The target is a bacterial FCP1 homology domain-containing protein.

Target sequence: MNKSTKKCIVSSLNKTWIFDLDGTVVKHNGHKIDGHDTLLMGAKEFFSDLPDGDMIVFITSRSLEYKAETEQFLTEAGIRFDAVLYGAPYGERILVNDTKPSGLPTAIAVNTVRDVFISEEFVVDEKL

Starting binder: MIIISIDFIMEKRDQYLDSISDEFLESGISDNESVNIPVDDGLYLSVRISQLKRLLRERRRRRR

Modelled complex:
Amino acid sequence: MNKSTKKCIVSSLNKTWIFDLDGTVVKHNGHKIDGHDTLLMGAKEFFSDLPDGDMIVFITSRSLEYKAETEQFLTEAGIRFDAVLYGAPYGERILVNDTKPSGLPTAIAVNTVRDVFISEEFVVDEKL
Amino acid sequence: MIIISIDFIMEKRDQYLDSISDEFLESGISDNESVNIPVDDGLYLSVRISQLKRLLRERRRRRR
């Protein structure tokens, strides 16, 4: 794993963004500890800059009982999203995709520091 | 055991999309609402109405 990498080279094709919530987009367990969620610095700008054609999915261990509070917070914070998977197990989240015939990888995984929003840059190479 | 992949998530959403008609586009349901699609015991995919409407419009356009 390369913790210092600043750039991921990606195609111009519309992407599917998959983010955890607690500790990744919002302060870890703020909804339980603080009674409300708090967006991590940089998160609003990141999601606002994504092309409209990109799909945004959150995966969370929060149970469905937190749906109303969670989605109300994201909406009021100005975070666009298309779907949320509730009730995910607490273990690792493992993404498996095939490589395109061109050799383009289609599975990218990033581990962030808890409560620090992702700093990696995604740079489009139009020739991919 | 269910392996959660992008294809699996899209399949569940697409199965739901197959169950609704173009009349959904005129339903008046707010784009900020979402539907719960059960995936497994305790596992739910909440899908925004805005995404469902966009996908339905795309399907309708491609049926030409």

All structures and binding effects described here are computed predictions, not laboratory measurements.

What does M10→F/V47→A do to the starting binder? M10, in its first helix, rests against target M55, while V47, in its second strand, only grazes target D82 and A83.

Prediction: The modelled interaction gets weaker, and the start remains the running best. F10 reaches target V57 as well as M55, and A47 keeps the same faint contacts, so the contacts do not explain the loss.

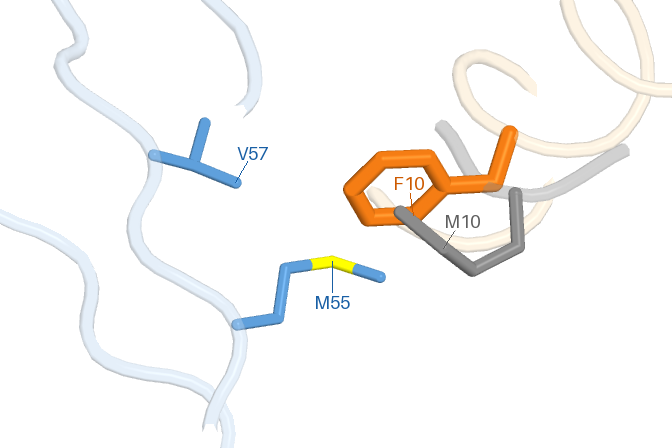
M10→F beside target M55 and V57, with the old side chain gray, the new one orange and target residues blue. In every panel, a dashed line is a polar contact in that particular model; a bond that most other predictions lack is treated as absent in the text.

Does D40→G/K53→R matter, when neither D40 in the binder's first strand nor K53 in its third helix makes lasting contact with the target?

Prediction: The modelled interface deteriorates sharply, and the design is dropped. Neither new residue engages the target, although binder L43 gains contact with target A88 and binder S46 a hydrogen bond to target K67. Flexible glycine may destabilize the strand.

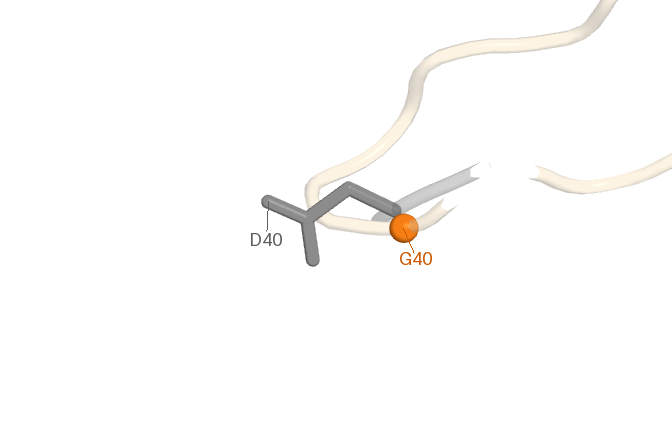
D40→G, with no target residue near enough to draw.

How does I6→Y/S46→W fare? Binder I6, in the first helix, touches target I18. S46, in the second strand, nestles against target K67, V84 and Y86, hydrogen-bonds to E71 and pairs its backbone with V84.

Prediction: The modelled interaction becomes far weaker, so neither mutation stays. The binder has no reliable placement, perhaps because tryptophan overfills the space serine occupies.

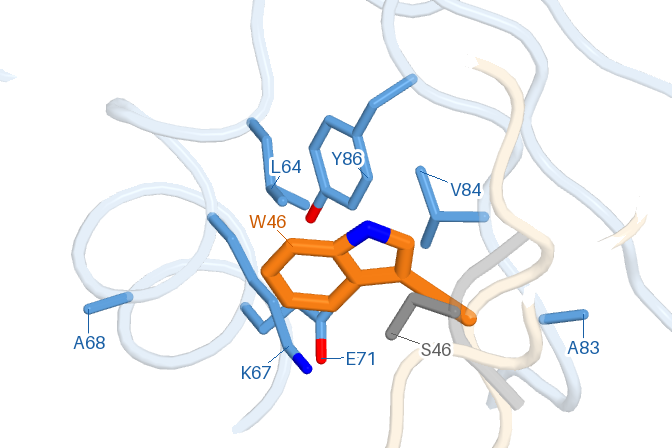
S46→W overlaid on the earlier pose, among target residues including K67, E71, V84 and Y86.

What follows from L43→Y/R48→V, both in the second strand? Binder L43 lies against target L85 and G87. R48 hydrogen-bonds to target T75, leans on F81 and D82, and shares a backbone hydrogen bond with D82.

Prediction: A large deterioration of the modelled interface rules this design out. Its position on the target is uncertain. Valine probably cannot match arginine's reach, though the tyrosine may also contribute.

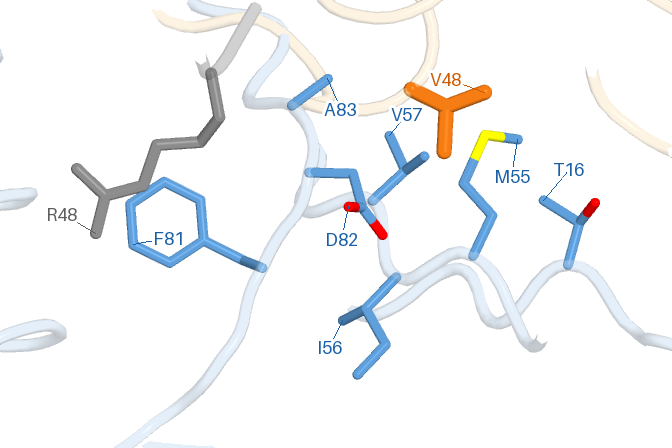
R48→V overlaid on the earlier pose, near target F81, D82 and A83.

What about two threonines in that strand, L45→T/S46→T? Binder L45 touches target L85, and S46 supplies a hydrogen bond to target E71.

Prediction: The modelled interaction is much weaker, and the start stands. No dependable pose emerges. Threonine keeps a hydroxyl at 46, but its branch may crowd the site, and at 45 it offers less hydrophobic surface.

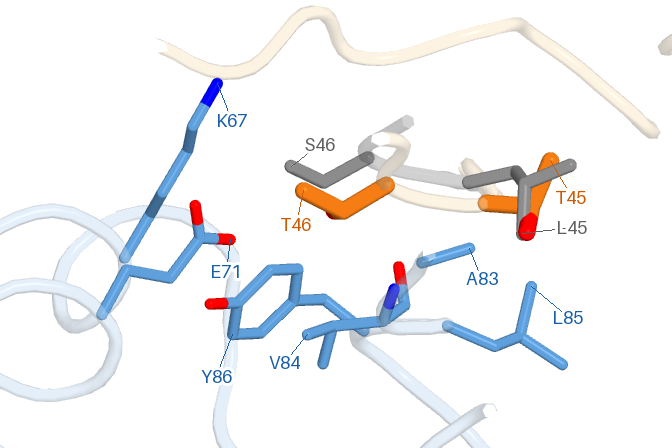
L45→T/S46→T overlaid on the earlier pose, near target K67, E71, V84 and L85.

Where does N36→D/Y44→V lead? Binder N36, in the first strand, touches target L64 and K67 and hydrogen-bonds to the latter. Y44, in the second, touches target L64 and pairs its backbone with Y86.

Prediction: The modelled interface improves, making this design the running best. D36 gives up target L64 but forms a salt bridge with K67, while V44 keeps tyrosine's contacts. Either the charge pairing or valine's preference for strands could be responsible.

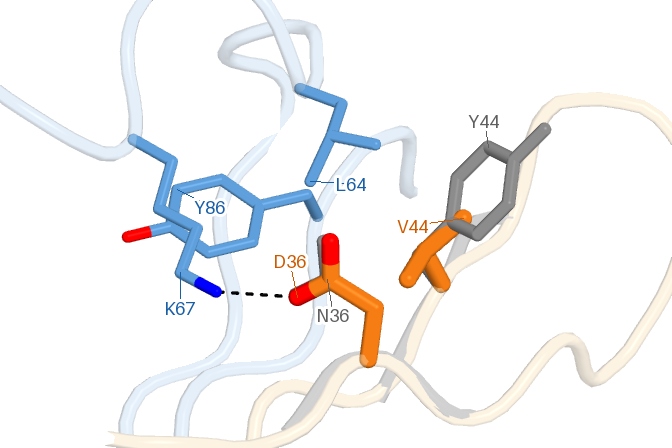
N36→D/Y44→V with target L64, K67 and Y86.

How does this running best respond to L45→K/R48→H? Binder L45 now covers target A83 and L85, while R48 spans target T75, F81 and D82.

Prediction: The modelled interaction weakens greatly, and both mutations are discarded. The new contacts cannot be read reliably. Lysine plausibly brings an unwelcome charge to a nonpolar patch, and histidine may be too short to replace arginine.

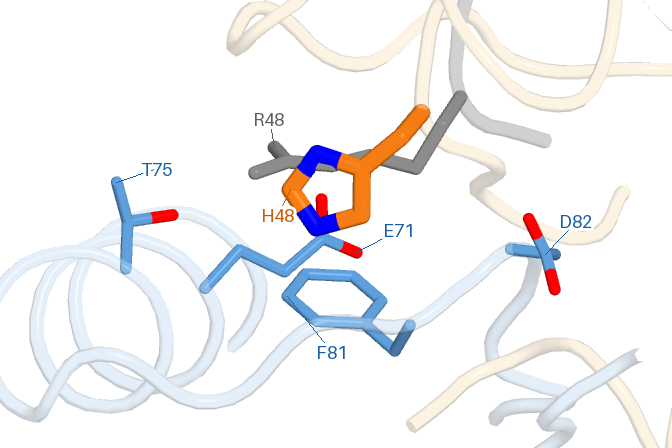
R48→H overlaid on the earlier pose, with target E71, T75, F81 and D82.

What happens with V44→L/R48→Y? Binder V44 touches target L64, and R48 reaches target T75. Their backbones bond to target Y86 and D82, respectively.

Prediction: The modelled interface deteriorates badly, leaving the running best unchanged. As with the earlier replacements of R48, the binder finds no convincing position. That suggests arginine matters, though it never changes alone.

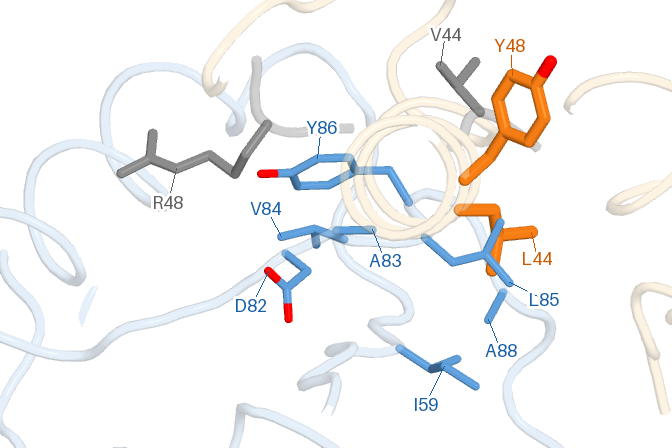
V44→L/R48→Y overlaid on the earlier pose, near target D82, V84 and Y86.

What comes of E11→K/Q51→H? Binder E11, in the first helix, has no consistent target partner, and Q51, in the third, touches target D82.

Prediction: The modelled interaction gets stronger, and both mutations join the running best. H51 keeps target D82 and adds M55, so its ring may extend the packing. K11 makes no lasting contact, but an effect of the charge reversal remains possible.

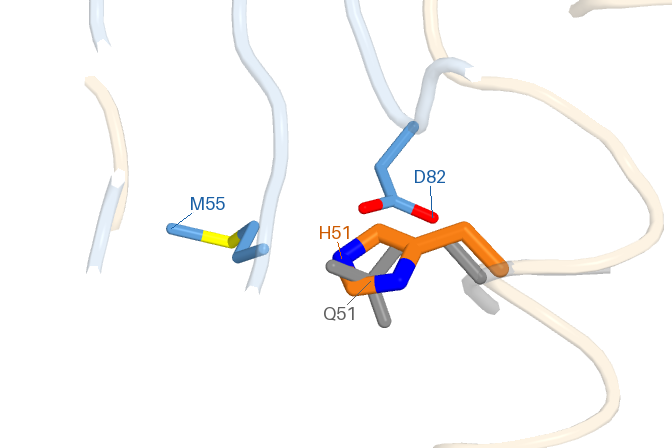
Q51→H with target M55 and D82.

How do two phenylalanines, V44→F/S46→F, affect the second strand? Binder V44 meets target L64, while S46 sits against target K67 and Y86 and bonds to E71.

Prediction: A far weaker modelled interaction results, and the design is set aside. Its pose is unreliable. F46 lacks serine's hydroxyl and is probably too bulky, though F44 could share the blame.

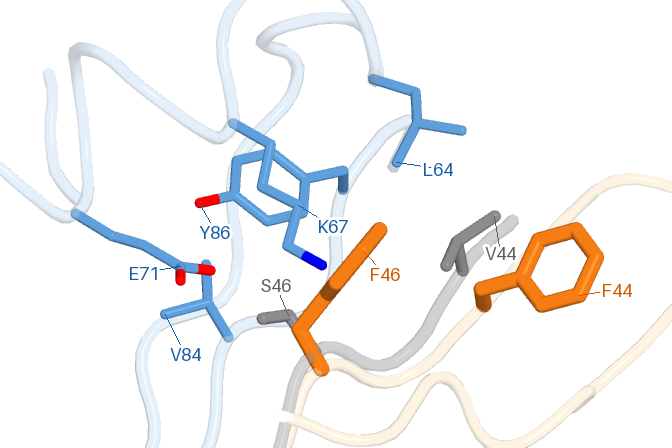
V44→F/S46→F with target L64, K67, E71, V84 and Y86.

What does D36→W/S46→K bring? Binder D36 forms the salt bridge with target K67, and S46 the hydrogen bond with target E71.

Prediction: The modelled interface deteriorates steeply, so the running best holds. No trustworthy arrangement appears. Lysine could in principle pair with target E71, but its length and the nearby positive K67 may work against it, and tryptophan cannot form the salt bridge.

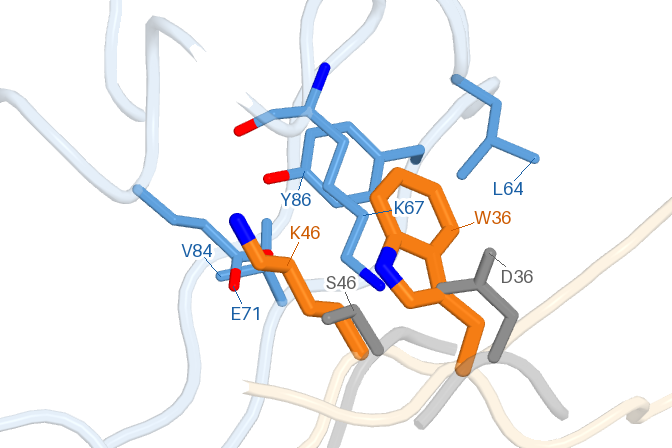
D36→W/S46→K overlaid on the earlier pose, near target L64, K67 and E71.

And D36→W/S46→N, with a smaller, neutral residue at 46? The same bonds to target K67 and E71 are involved.

Prediction: Again the modelled interaction is far weaker, and nothing is kept. The binder's placement stays unresolved. Even asparagine may fit poorly here, or the tryptophan common to both designs may be the problem.

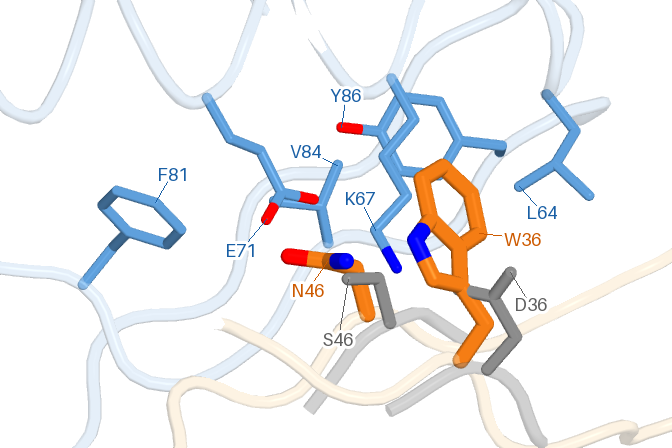
D36→W/S46→N overlaid on the earlier pose, near target K67, E71 and Y86.

What is the effect of D36→L/V44→I? Binder D36 pairs with target K67, and V44 rests on target L64.

Prediction: The modelled interaction is essentially unchanged, and the running best keeps D36 and V44. L36 touches target L64 and K67, I44 preserves valine's contacts, and binder S46 no longer rests on K67. Hydrophobic packing may offset the lost salt bridge, which appears dispensable.

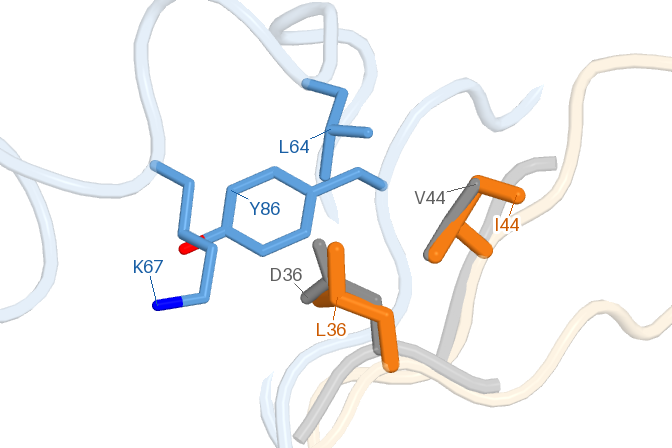
D36→L/V44→I with target L64, K67 and Y86.

How does L45→V/R48→H compare? Binder L45 lies over target A83 and L85, and R48 engages target T75, F81 and D82.

Prediction: The modelled interface deteriorates severely, and the design is rejected. No clear pose is found even though position 45 stays hydrophobic. This again points toward losing arginine, although valine's shorter reach could also hurt.

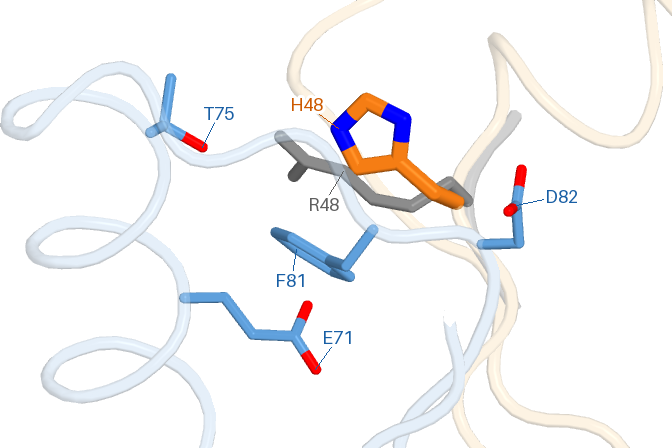
R48→H with target E71, T75, F81 and D82.

What results from I6→F/L43→V? In the binder's first helix, I6 touches target I18. In its second strand, L43 touches target L85 and G87.

Prediction: The modelled interaction strengthens, giving a new running best. F6 spreads across target T16, I18, M55 and V57, while V43 keeps L85 and loses G87. The ring's coverage of this largely hydrophobic patch is the likely reason, but neither mutation is tested alone.

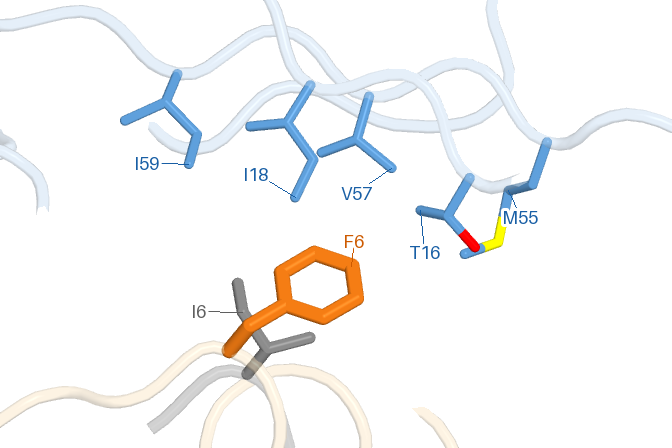
I6→F with target T16, I18, M55, V57 and I59.

What does R13→P/N32→V change? Binder R13, in the first helix, only brushes target M55, and N32, in a loop, makes glancing contact with target T75.

Prediction: The modelled interaction gets much weaker, and neither mutation is retained. The binder cannot be placed with confidence. Proline lacks the backbone NH that helices rely on, so it may distort the helix carrying F6 and M10.

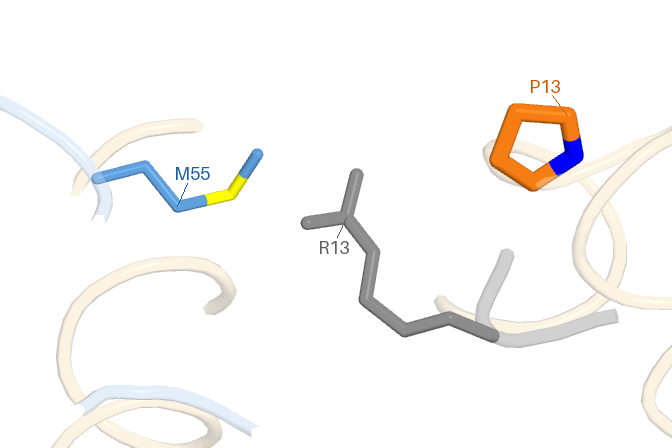
R13→P overlaid on the earlier pose, beside target M55.

The best design overall carries I6→F/E11→K/N36→D/L43→V/Y44→V/Q51→H. Its modelled interface is greatly improved over the start and is confidently predicted.

Final binder: MIIISFDFIMKKRDQYLDSISDEFLESGISDNESVDIPVDDGVVLSVRISHLKRLLRERRRRRR

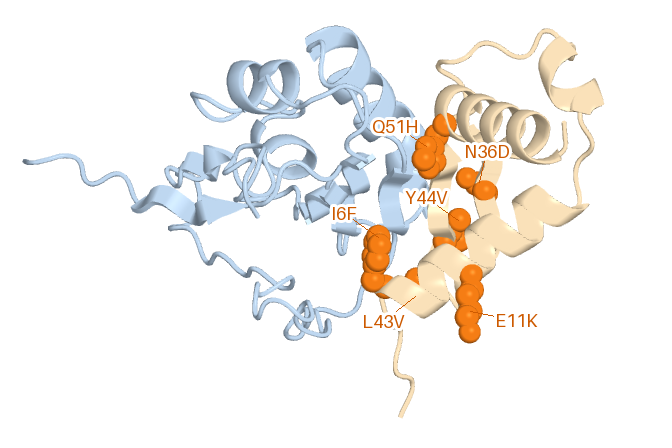
The whole final complex, with the target pale blue, the binder pale orange and side chains that differ from the start as orange spheres.

For this target, the predictions favor a binder strand whose positions 44, 46 and 48 make backbone hydrogen bonds with target Y86, V84 and D82. Along it, they favor small, polar serine at 46 for target E71 and long arginine at 48 for target T75 and F81. Aliphatic side chains complete the strand: valine at 43 and leucine at 45 over target L85, and valine or isoleucine at 44 against target L64.

Around that strand, binder S34 hydrogen-bonds to target K67 and E71, and position 36 can meet K67 with aspartate's charge or leucine's packing. The favored helices place F6, M10 and H51 around target M55, and I9 on target L85.

The predictions argue against enlarging binder S46, replacing R48, shortening or charging L45, or putting proline at 13 or glycine at 40. Each of these cautions is inferred from mutations made in pairs.